# Reshaping a minibinder against an IS200-like transposase domain

The binder covers a surface formed by two target helices and their neighboring loops, where tyrosines and small side chains lie within a rim of lysines and arginines. This surface belongs to a bacterial transposase IS200-like domain-containing protein.

Target sequence: MPSRKVPLVTGEYYHIYNRSQFSLPIFKKDADAKALFKTLIYYTLIKPPRRLSYEKRFNTKNTEVINYADRLVSILAYCIMPNHFHFLLRQEVDDGISTYMQRLTLSFVRYYNIKYNQKGHLFESGFKSVLVESENQLLHVSRYIHLNPSSTKIIEDPLKYKYSSLQYYVHGGEKFPLYFDNILSSKSREHYRNFVYDNLEYQQTLQFIKNQLIDHEI

Starting sequence of the 89-residue minibinder: NEEVVDDEYFESSWQVVDLIDDDDKEERELLRRFLLALDDGDGEEAQETFEELYEVMTERIDDDDDDEDLNDARADFLDAARELLEALQ

This is the structural model for those sequences.
């Protein structure tokens, strides 16, 4: 079990991120970003179901077969960039974030190494974690995460980026659990959209969370 | 629908990925070729590789020496992959 300088506390919120070794664009191909994304929700469960057949995968009537209350983490926001990712998580059980991150990244590494006929690690050692101490910080960190594709110039309109949660904040329609009610309870969907698109607010967000910025190092 | 077939394929394929023996180079190489063929939209290569995977994996399933969990994952993967390929026709 990996050790941390300060233990991650159950019930608290964290900005979690990691980057590929040598900044390799391991998620640049759609299929590879999709592979990580498809496992993102699955590994939130303490006991992931062994099989999610279409008759049991149940995105409507059969959701009671999957008990999402038995989860390691709650995902509030995410973005999968070509060479790194950002998650905004709440830890739901002791060691929940560490277990989630280990399962998620190990599975992706095995997938990638088979697909590209290689061995070894894909990520820098240990994910990074930063405690998010207030609801106001949650709001600003969520915007930082959602603006990442446009601020790094991968796409002009961040709402069109496929592998971020922004589309669900603005339009709804997610078919998997995202836990951003306390972020949206302080803002309607329209107000949140305006907050994300405001250039002045973006500059204020950078100033507010500057000790959490990873993108200036890539 | 296409979303359900896609989800079932990803679930079963990474269950195989998680359990497959790192030293089983034949099965791993076929799985690699299949994954790449799907990425490239190469339906002919995907179908050809699936037929080879089917032969290899059913032989492994019939062998009592292998892990029961892995054999269950192999069976699930073959079913899901077949459905995926049929949907792509």

Every structure and binding outcome here comes from computation, not measurement. Each variant is built on the best design so far, called the reference, and compared with it. Changes are always made in the binder.

## Ile20 to Asn

The binder's Ile20 sits in a loop, where its backbone hydrogen-bonds to target Arg110. With Asn here, affinity will probably decrease sharply.

The variant cannot be placed reliably on the target, and the reference stays. Asn could make the same backbone bond, so that contact does not explain the loss.

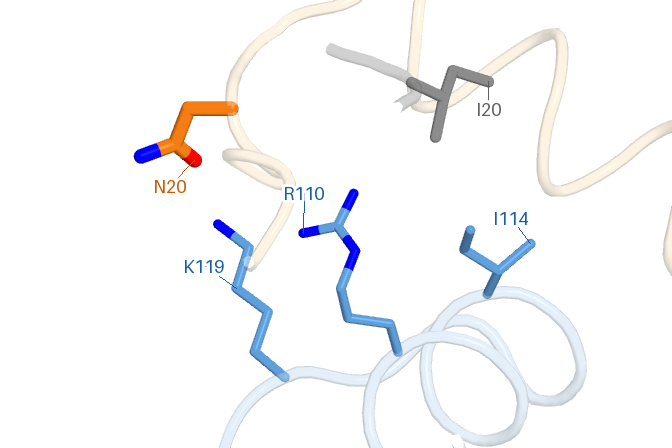
Ile20 to Asn, overlaid on the reference pose, with the old side chain gray, the new one orange, and target Arg110, Ile114 and Lys119 blue. Throughout, dashed lines are the polar contacts of just the one model drawn; the discussion ignores those that don't recur across predictions.

## Asp7 to Trp and Leu35 to Val

Asp7, in binder helix 1, forms a salt bridge with target Lys38. Leu35, in helix 2, rests against target Tyr111 and Lys115. Changing them to Trp and Val is likely a major setback.

No dependable pose emerges. Removing the charge pair or shortening the hydrophobic side chain could each be responsible.

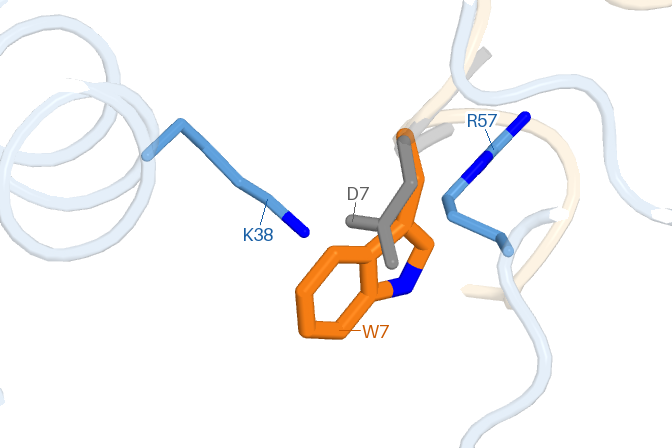
Asp7 to Trp, overlaid on the reference pose beside target Lys38 and Arg57.

## Phe10 to Trp, Trp14 to Phe and Gln15 to Ser

Along helix 1, Phe10 meets target Lys34, Ala35 and Lys38; Trp14 meets target Thr39, Tyr42 and Tyr43; and Gln15 hydrogen-bonds to the backbone of target Arg50. In predicted binding, the advantage goes to the reference by a wide margin.

The variant's placement is uncertain, and the three changes cannot be judged separately.

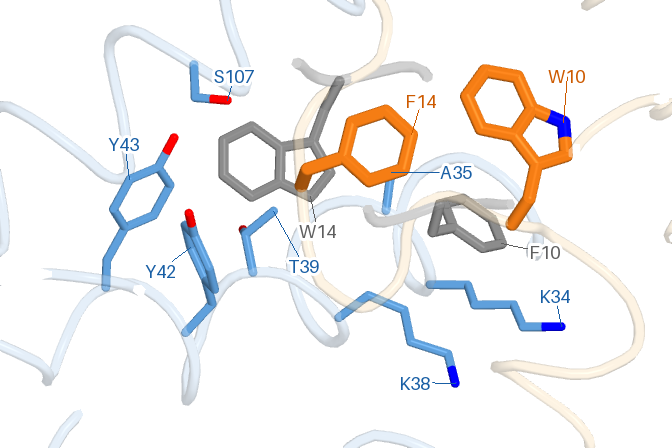
Trp14 to Phe and Phe10 to Trp, overlaid on the reference pose near target Ala35, Lys38, Thr39 and Tyr43.

## Asp7 to Gln and Trp14 to Thr

Asp7 pairs with target Lys38, while Trp14 covers target Thr39, Tyr42 and Tyr43. Substituting Gln and Thr leaves the binder's predicted hold looser.

Gln7 hydrogen-bonds to target Lys38, and Thr14 touches target Thr39 and Tyr43 but misses Tyr42. The lost charge or the smaller, more polar side chain at position 14 may account for the decline.

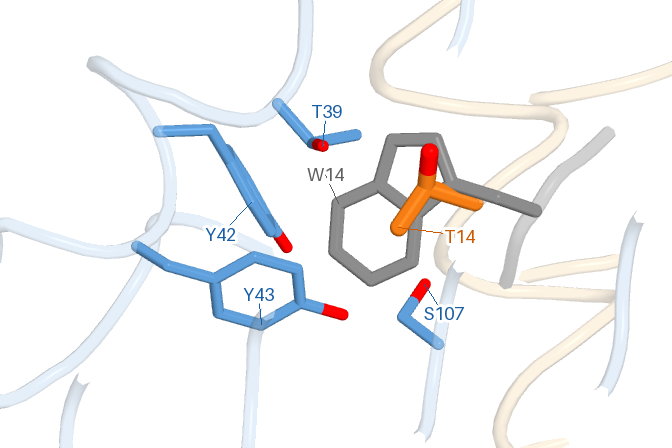
Trp14 to Thr, with target Thr39, Tyr42, Tyr43 and Ser107.

## Leu19 to Phe and Asp39 to Glu

Leu19, in helix 1, only grazes target Arg110. Asp39, in helix 2, forms salt bridges with target Lys29 and Lys115, close to the like charge of target Asp32. With Phe and Glu in their places, computed affinity decreases.

The modelled pose is too uncertain to show why.

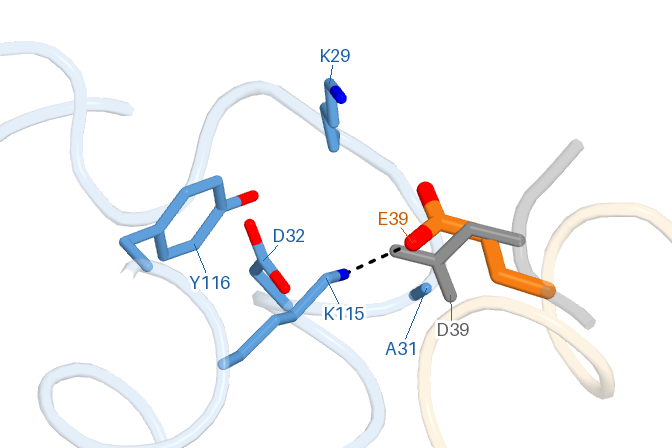
Asp39 to Glu, with target Lys29, Asp32 and Lys115.

## Glu11 to Trp and Glu83 to Val

Glu11, in helix 1, lies against target Arg51, while Glu83, in helix 4, has no lasting target contact. After the changes to Trp and Val, predicted affinity is much higher.

Trp11 packs against target Lys38, Thr39, Tyr42 and Leu52, and binder Glu8 gains a hydrogen bond to the backbone of target Tyr54. Val83 makes no steady contact. The broad indole ring offers a plausible explanation, although the changes are not tested apart here. Both enter the new reference.

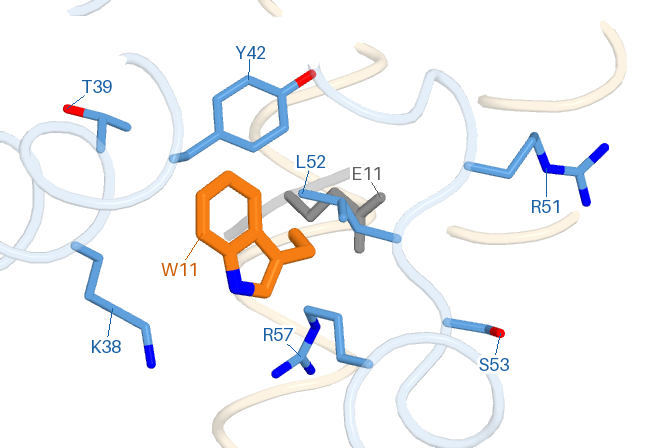
Glu11 to Trp, with target Lys38, Thr39, Tyr42, Arg51 and Leu52.

## Gln15 to Ser and Asp76 to Trp

Gln15 hydrogen-bonds to the backbone of target Arg50, and Asp76, in helix 4, pairs with target Arg51. With Ser and Trp instead, affinity will probably fall.

Ser15 loses touch with the target, while Trp76 leans on target Ser53. That packing apparently fails to repay the lost polar interactions, even though binder Asp69 picks up a salt bridge to target Arg51.

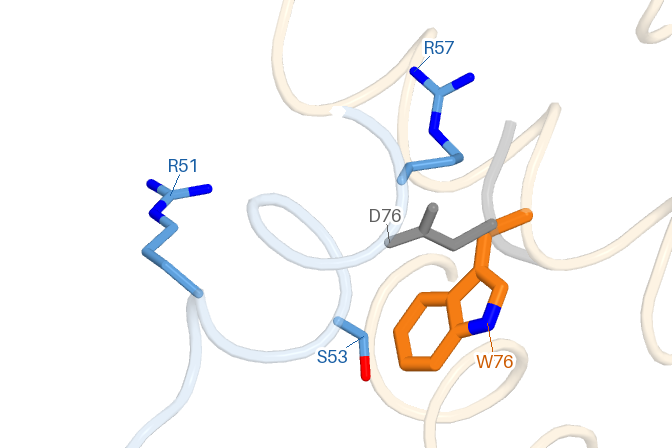
Asp76 to Trp, with target Arg51, Ser53 and Arg57.

## Glu8 to Leu and Leu36 to Phe

Glu8, in helix 1, touches target Ser53 and Tyr54, bonding to the latter's backbone. Leu36, in helix 2, meets target Lys115 and Tyr116. Changing them to Leu and Phe is likely a large step backward.

No trustworthy pose results. The lost hydrogen bond or crowding by the new ring might contribute.

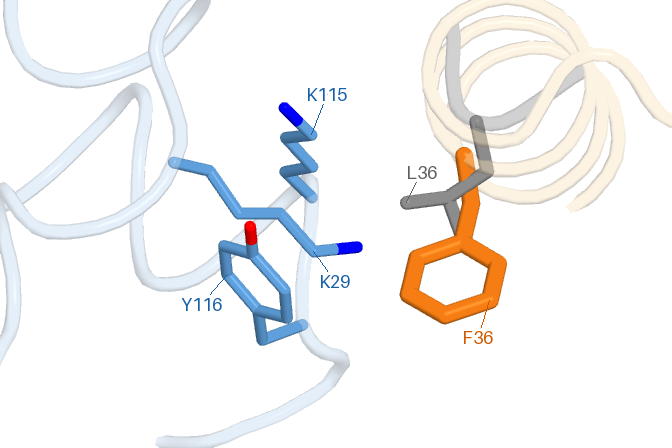
Leu36 to Phe, with target Lys29, Lys115 and Tyr116.

## Glu3 to Phe, Ile20 to Arg and Asp22 to Gln

Glu3, in helix 1, pairs with target Lys175. In the binder's loop, the Ile20 backbone and Asp22 side chain both hold target Arg110. The binding prediction strongly favors the reference over this variant.

Its position on the target is unresolved. Removing two acids and adding an arginine plausibly suits this positively charged surface poorly.

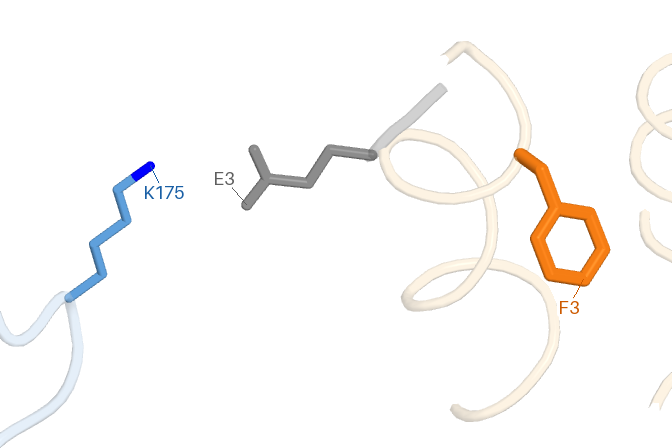
Glu3 to Phe, overlaid on the reference pose beside target Lys175.

## Phe10 to Glu

The Phe10 ring now lies over target Ala35, Lys38 and Thr39. Replacing it with Glu leaves the modelled grip far looser.

Glu10 finds no steady partner, and binder Trp11 loses its contact with target Thr39. This single change suggests that the spot needs nonpolar packing, despite the lysines nearby.

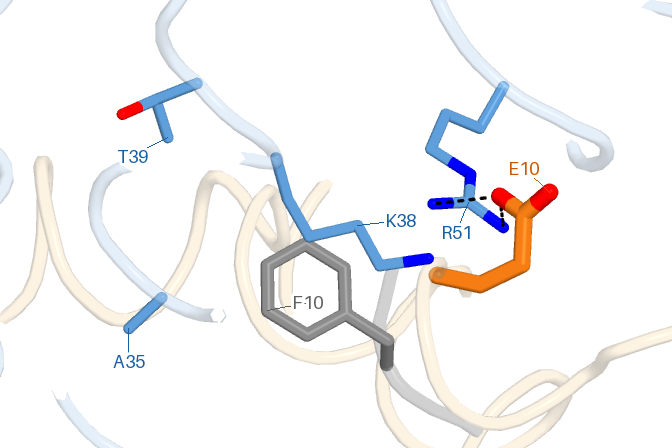
Phe10 to Glu, with target Ala35, Lys38 and Thr39.

## Phe10 to Gln and Leu36 to Tyr

Phe10 covers target Ala35, Lys38 and Thr39, and Leu36 touches target Lys115 and Tyr116. With Gln and Tyr there, the variant's predicted affinity drops steeply.

It has no reliable pose. A need for nonpolar packing at position 10 would fit both Gln and Glu, but binder Tyr36 may share the blame.

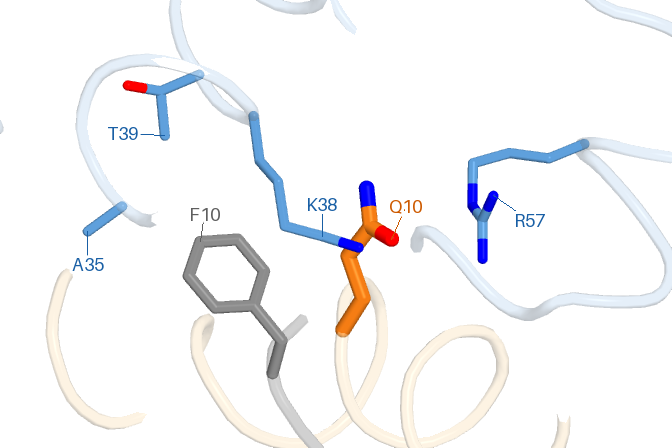
Phe10 to Gln, overlaid on the reference pose near target Ala35, Lys38 and Thr39.

## Glu8 to Ile, Trp14 to Phe and Ala75 to Asp

Glu8 contacts target Ser53 and Tyr54; Trp14 now meets target Thr39, Ser107 and Tyr111; and Ala75, in binder helix 4, has no steady partner. After these three changes, expected affinity is higher.

The binder shifts, giving up the backbone bond from Ile20 to target Arg110. Ile8 touches target Arg57, Phe14 settles against target Ala35, Lys38, Thr39 and Tyr111, and Asp75 pairs with target Arg51. Repacking and the added charge pair may both help, and all three changes carry forward. Phe14 also appears in an earlier, losing combination, which shows why a group's result cannot be assigned to each member.

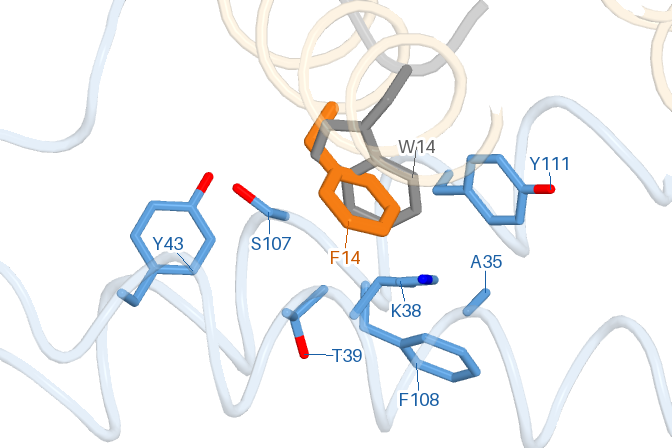
Trp14 to Phe, with target Ala35, Lys38, Thr39, Ser107 and Tyr111.

## Asn1 to Phe, Arg32 to Gln and Asp75 to Glu

Asn1, at the binder's tip, has no regular contact. Arg32, in helix 2, lies along target Ile114, Lys115 and Asn117, and Asp75 pairs with target Arg51. With Phe, Gln and Glu substituted, affinity will probably decrease.

Phe1 remains unengaged and Glu75 keeps the salt bridge, but Gln32 no longer reaches target Ile114. That lost packing is a possible cause, though it is not isolated.

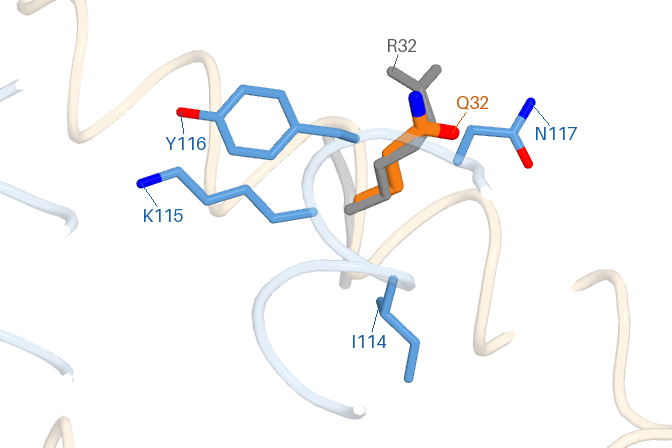
Arg32 to Gln, with target Ile114, Lys115 and Asn117.

## Phe14 to Val

Phe14 sits against target Ala35, Lys38, Thr39 and Tyr111. Changing it to Val is likely an improvement.

Val14 keeps only target Thr39 and Tyr111, but binder Trp11 gains target Thr39, Tyr43 and Pro48. A smaller side chain seems to let the tryptophan, one helical turn away, seat more fully, outweighing losses that include binder Asp75's salt bridge. Val14 joins the reference.

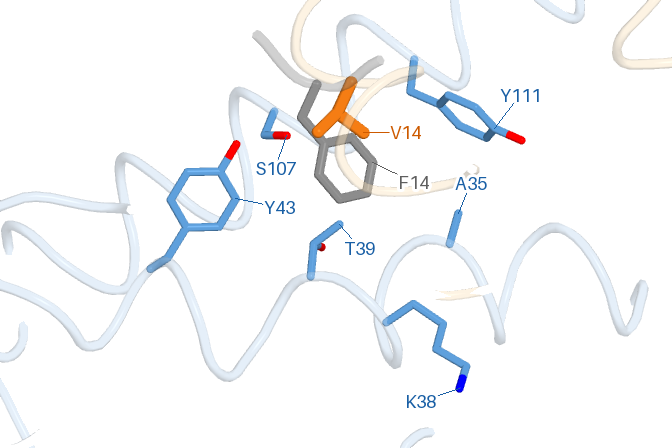
Phe14 to Val, with target Ala35, Lys38, Thr39, Tyr43 and Tyr111.

## Trp11 to Glu and Asp76 to Tyr

Trp11 now nestles among target Thr39, Tyr42, Tyr43, Pro48, Pro49 and Leu52, hydrogen-bonding to the Pro49 backbone. Binder Asp76 pairs with target Arg51. Against the Glu and Tyr variant, the reference has a large predicted advantage.

The pose shifts, leaving both new side chains touching only target Leu52. Losing the ring is probably costly, as the missing salt bridge may also be.

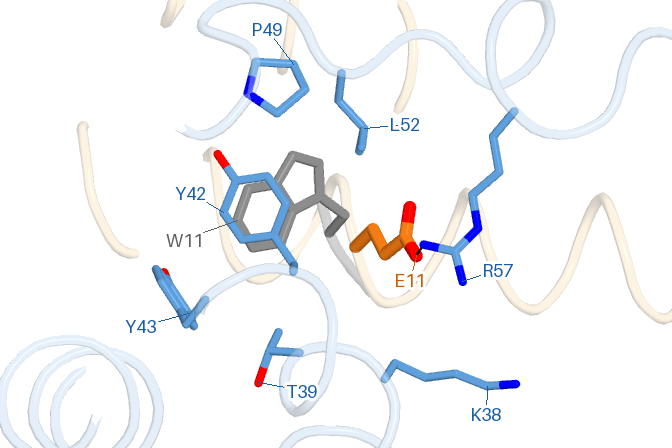
Trp11 to Glu, with target Thr39, Tyr42, Tyr43, Pro49 and Leu52.

## Val14 to Ile, Asp72 to Glu and Asp79 to Val

Val14 touches target Thr39 and Tyr111. In helix 4, Asp72 pairs with target Arg50 and Arg51, while Asp79 just brushes target Arg57. The three changes leave the predicted hold about as it was.

Ile14 keeps the same partners, Glu72 retains the salt bridge to target Arg50, and Val79 has no steady contact. The two conservative replacements appear to preserve the interface chemistry, and the reference is kept.

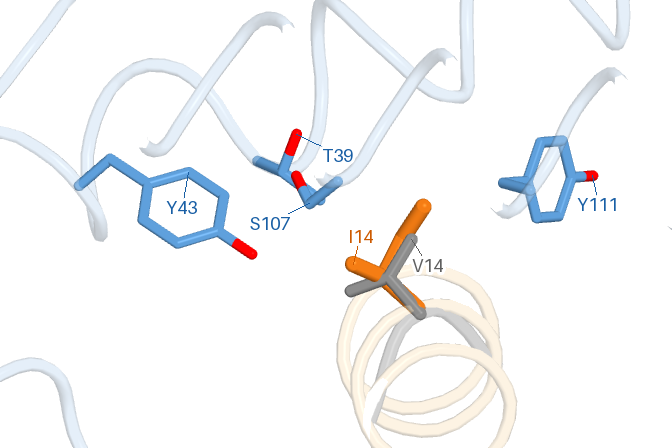
Val14 to Ile, with target Thr39, Tyr43, Ser107 and Tyr111.

## Gln15 to Leu

Gln15 now makes only glancing contact with target Tyr43. The Leu variant's computed affinity decreases greatly.

Leu15 rests on target Arg50, while binder Trp11 loses target Thr39, Tyr43 and Pro48, the very contacts it gains with Val14. The harm therefore seems indirect: a residue with little contact of its own can affect how a neighbor sits.

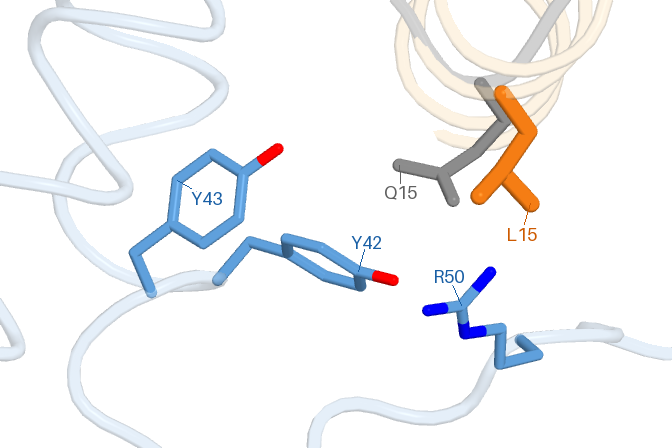
Gln15 to Leu, with target Tyr42, Tyr43 and Arg50.

## Ile8 to Val and Leu31 to Lys

Ile8 now packs against target Leu52, and Leu31, in helix 2, has no persistent target contact. After the changes to Val and Lys, predicted affinity is far lower.

No pose is clear enough for contacts to explain this. Lys31 might disturb the binder's own hydrophobic packing, but that is conjecture.

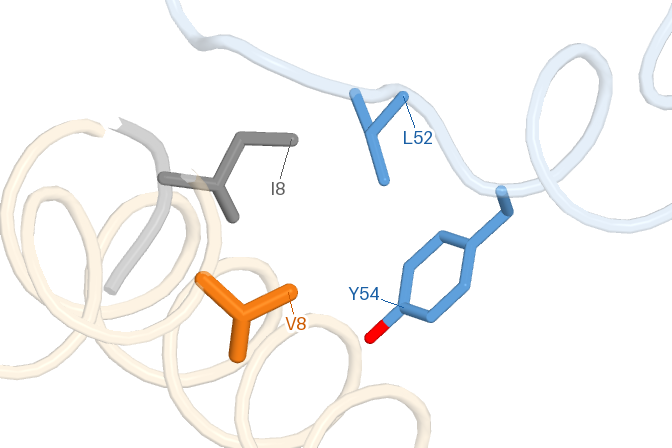
Ile8 to Val, with target Leu52 and Tyr54.

## The resulting design

The best design is the reference established by Phe14 to Val, and it is predicted to bind far better than the start. Overall it carries Glu8 to Ile, Glu11 to Trp, Trp14 to Val, Ala75 to Asp and Glu83 to Val.

Final sequence: NEEVVDDIYFWSSVQVVDLIDDDDKEERELLRRFLLALDDGDGEEAQETFEELYEVMTERIDDDDDDEDLNDARDDFLDAARVLLEALQ

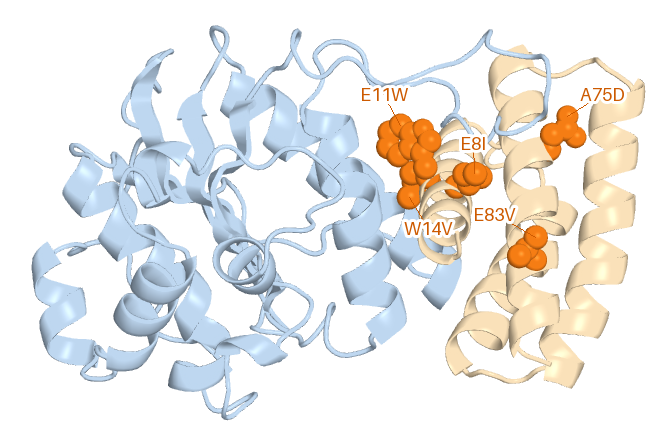
The final complex, with the target pale blue, the binder pale orange and the side chains that differ from the start as orange spheres.

## What this target wants from a binder

The predictions favor a nonpolar face on binder helix 1. Trp11 fits between the target's Tyr42 and Tyr43 and its loop from Pro48 to Leu52, while Phe10 covers target Ala35 and Lys38. Beside the tryptophan, position 14 does best with a compact hydrophobic residue, Val or apparently Ile, and position 15 with Gln.

Around this center, the favored design keeps binder Val17, Arg32, Leu35 and Leu36 against the target stretch from Arg110 to Asn117. Binder acids answer the basic rim: Asp6 and Asp7 meet target Lys34 and Lys38, Asp18 meets target Arg110, Asp39 and Asp40 meet target Lys115 and Lys29, and Asp69, Asp72 and Asp76 meet target Arg50 and Arg51.

Single changes argue against Glu at binder position 10, Leu at 15 and Asn at 20. Less directly, combined changes suggest avoiding aromatic rings at 36, the removal of salt-bridging acids, and the loss of the tryptophan at 11.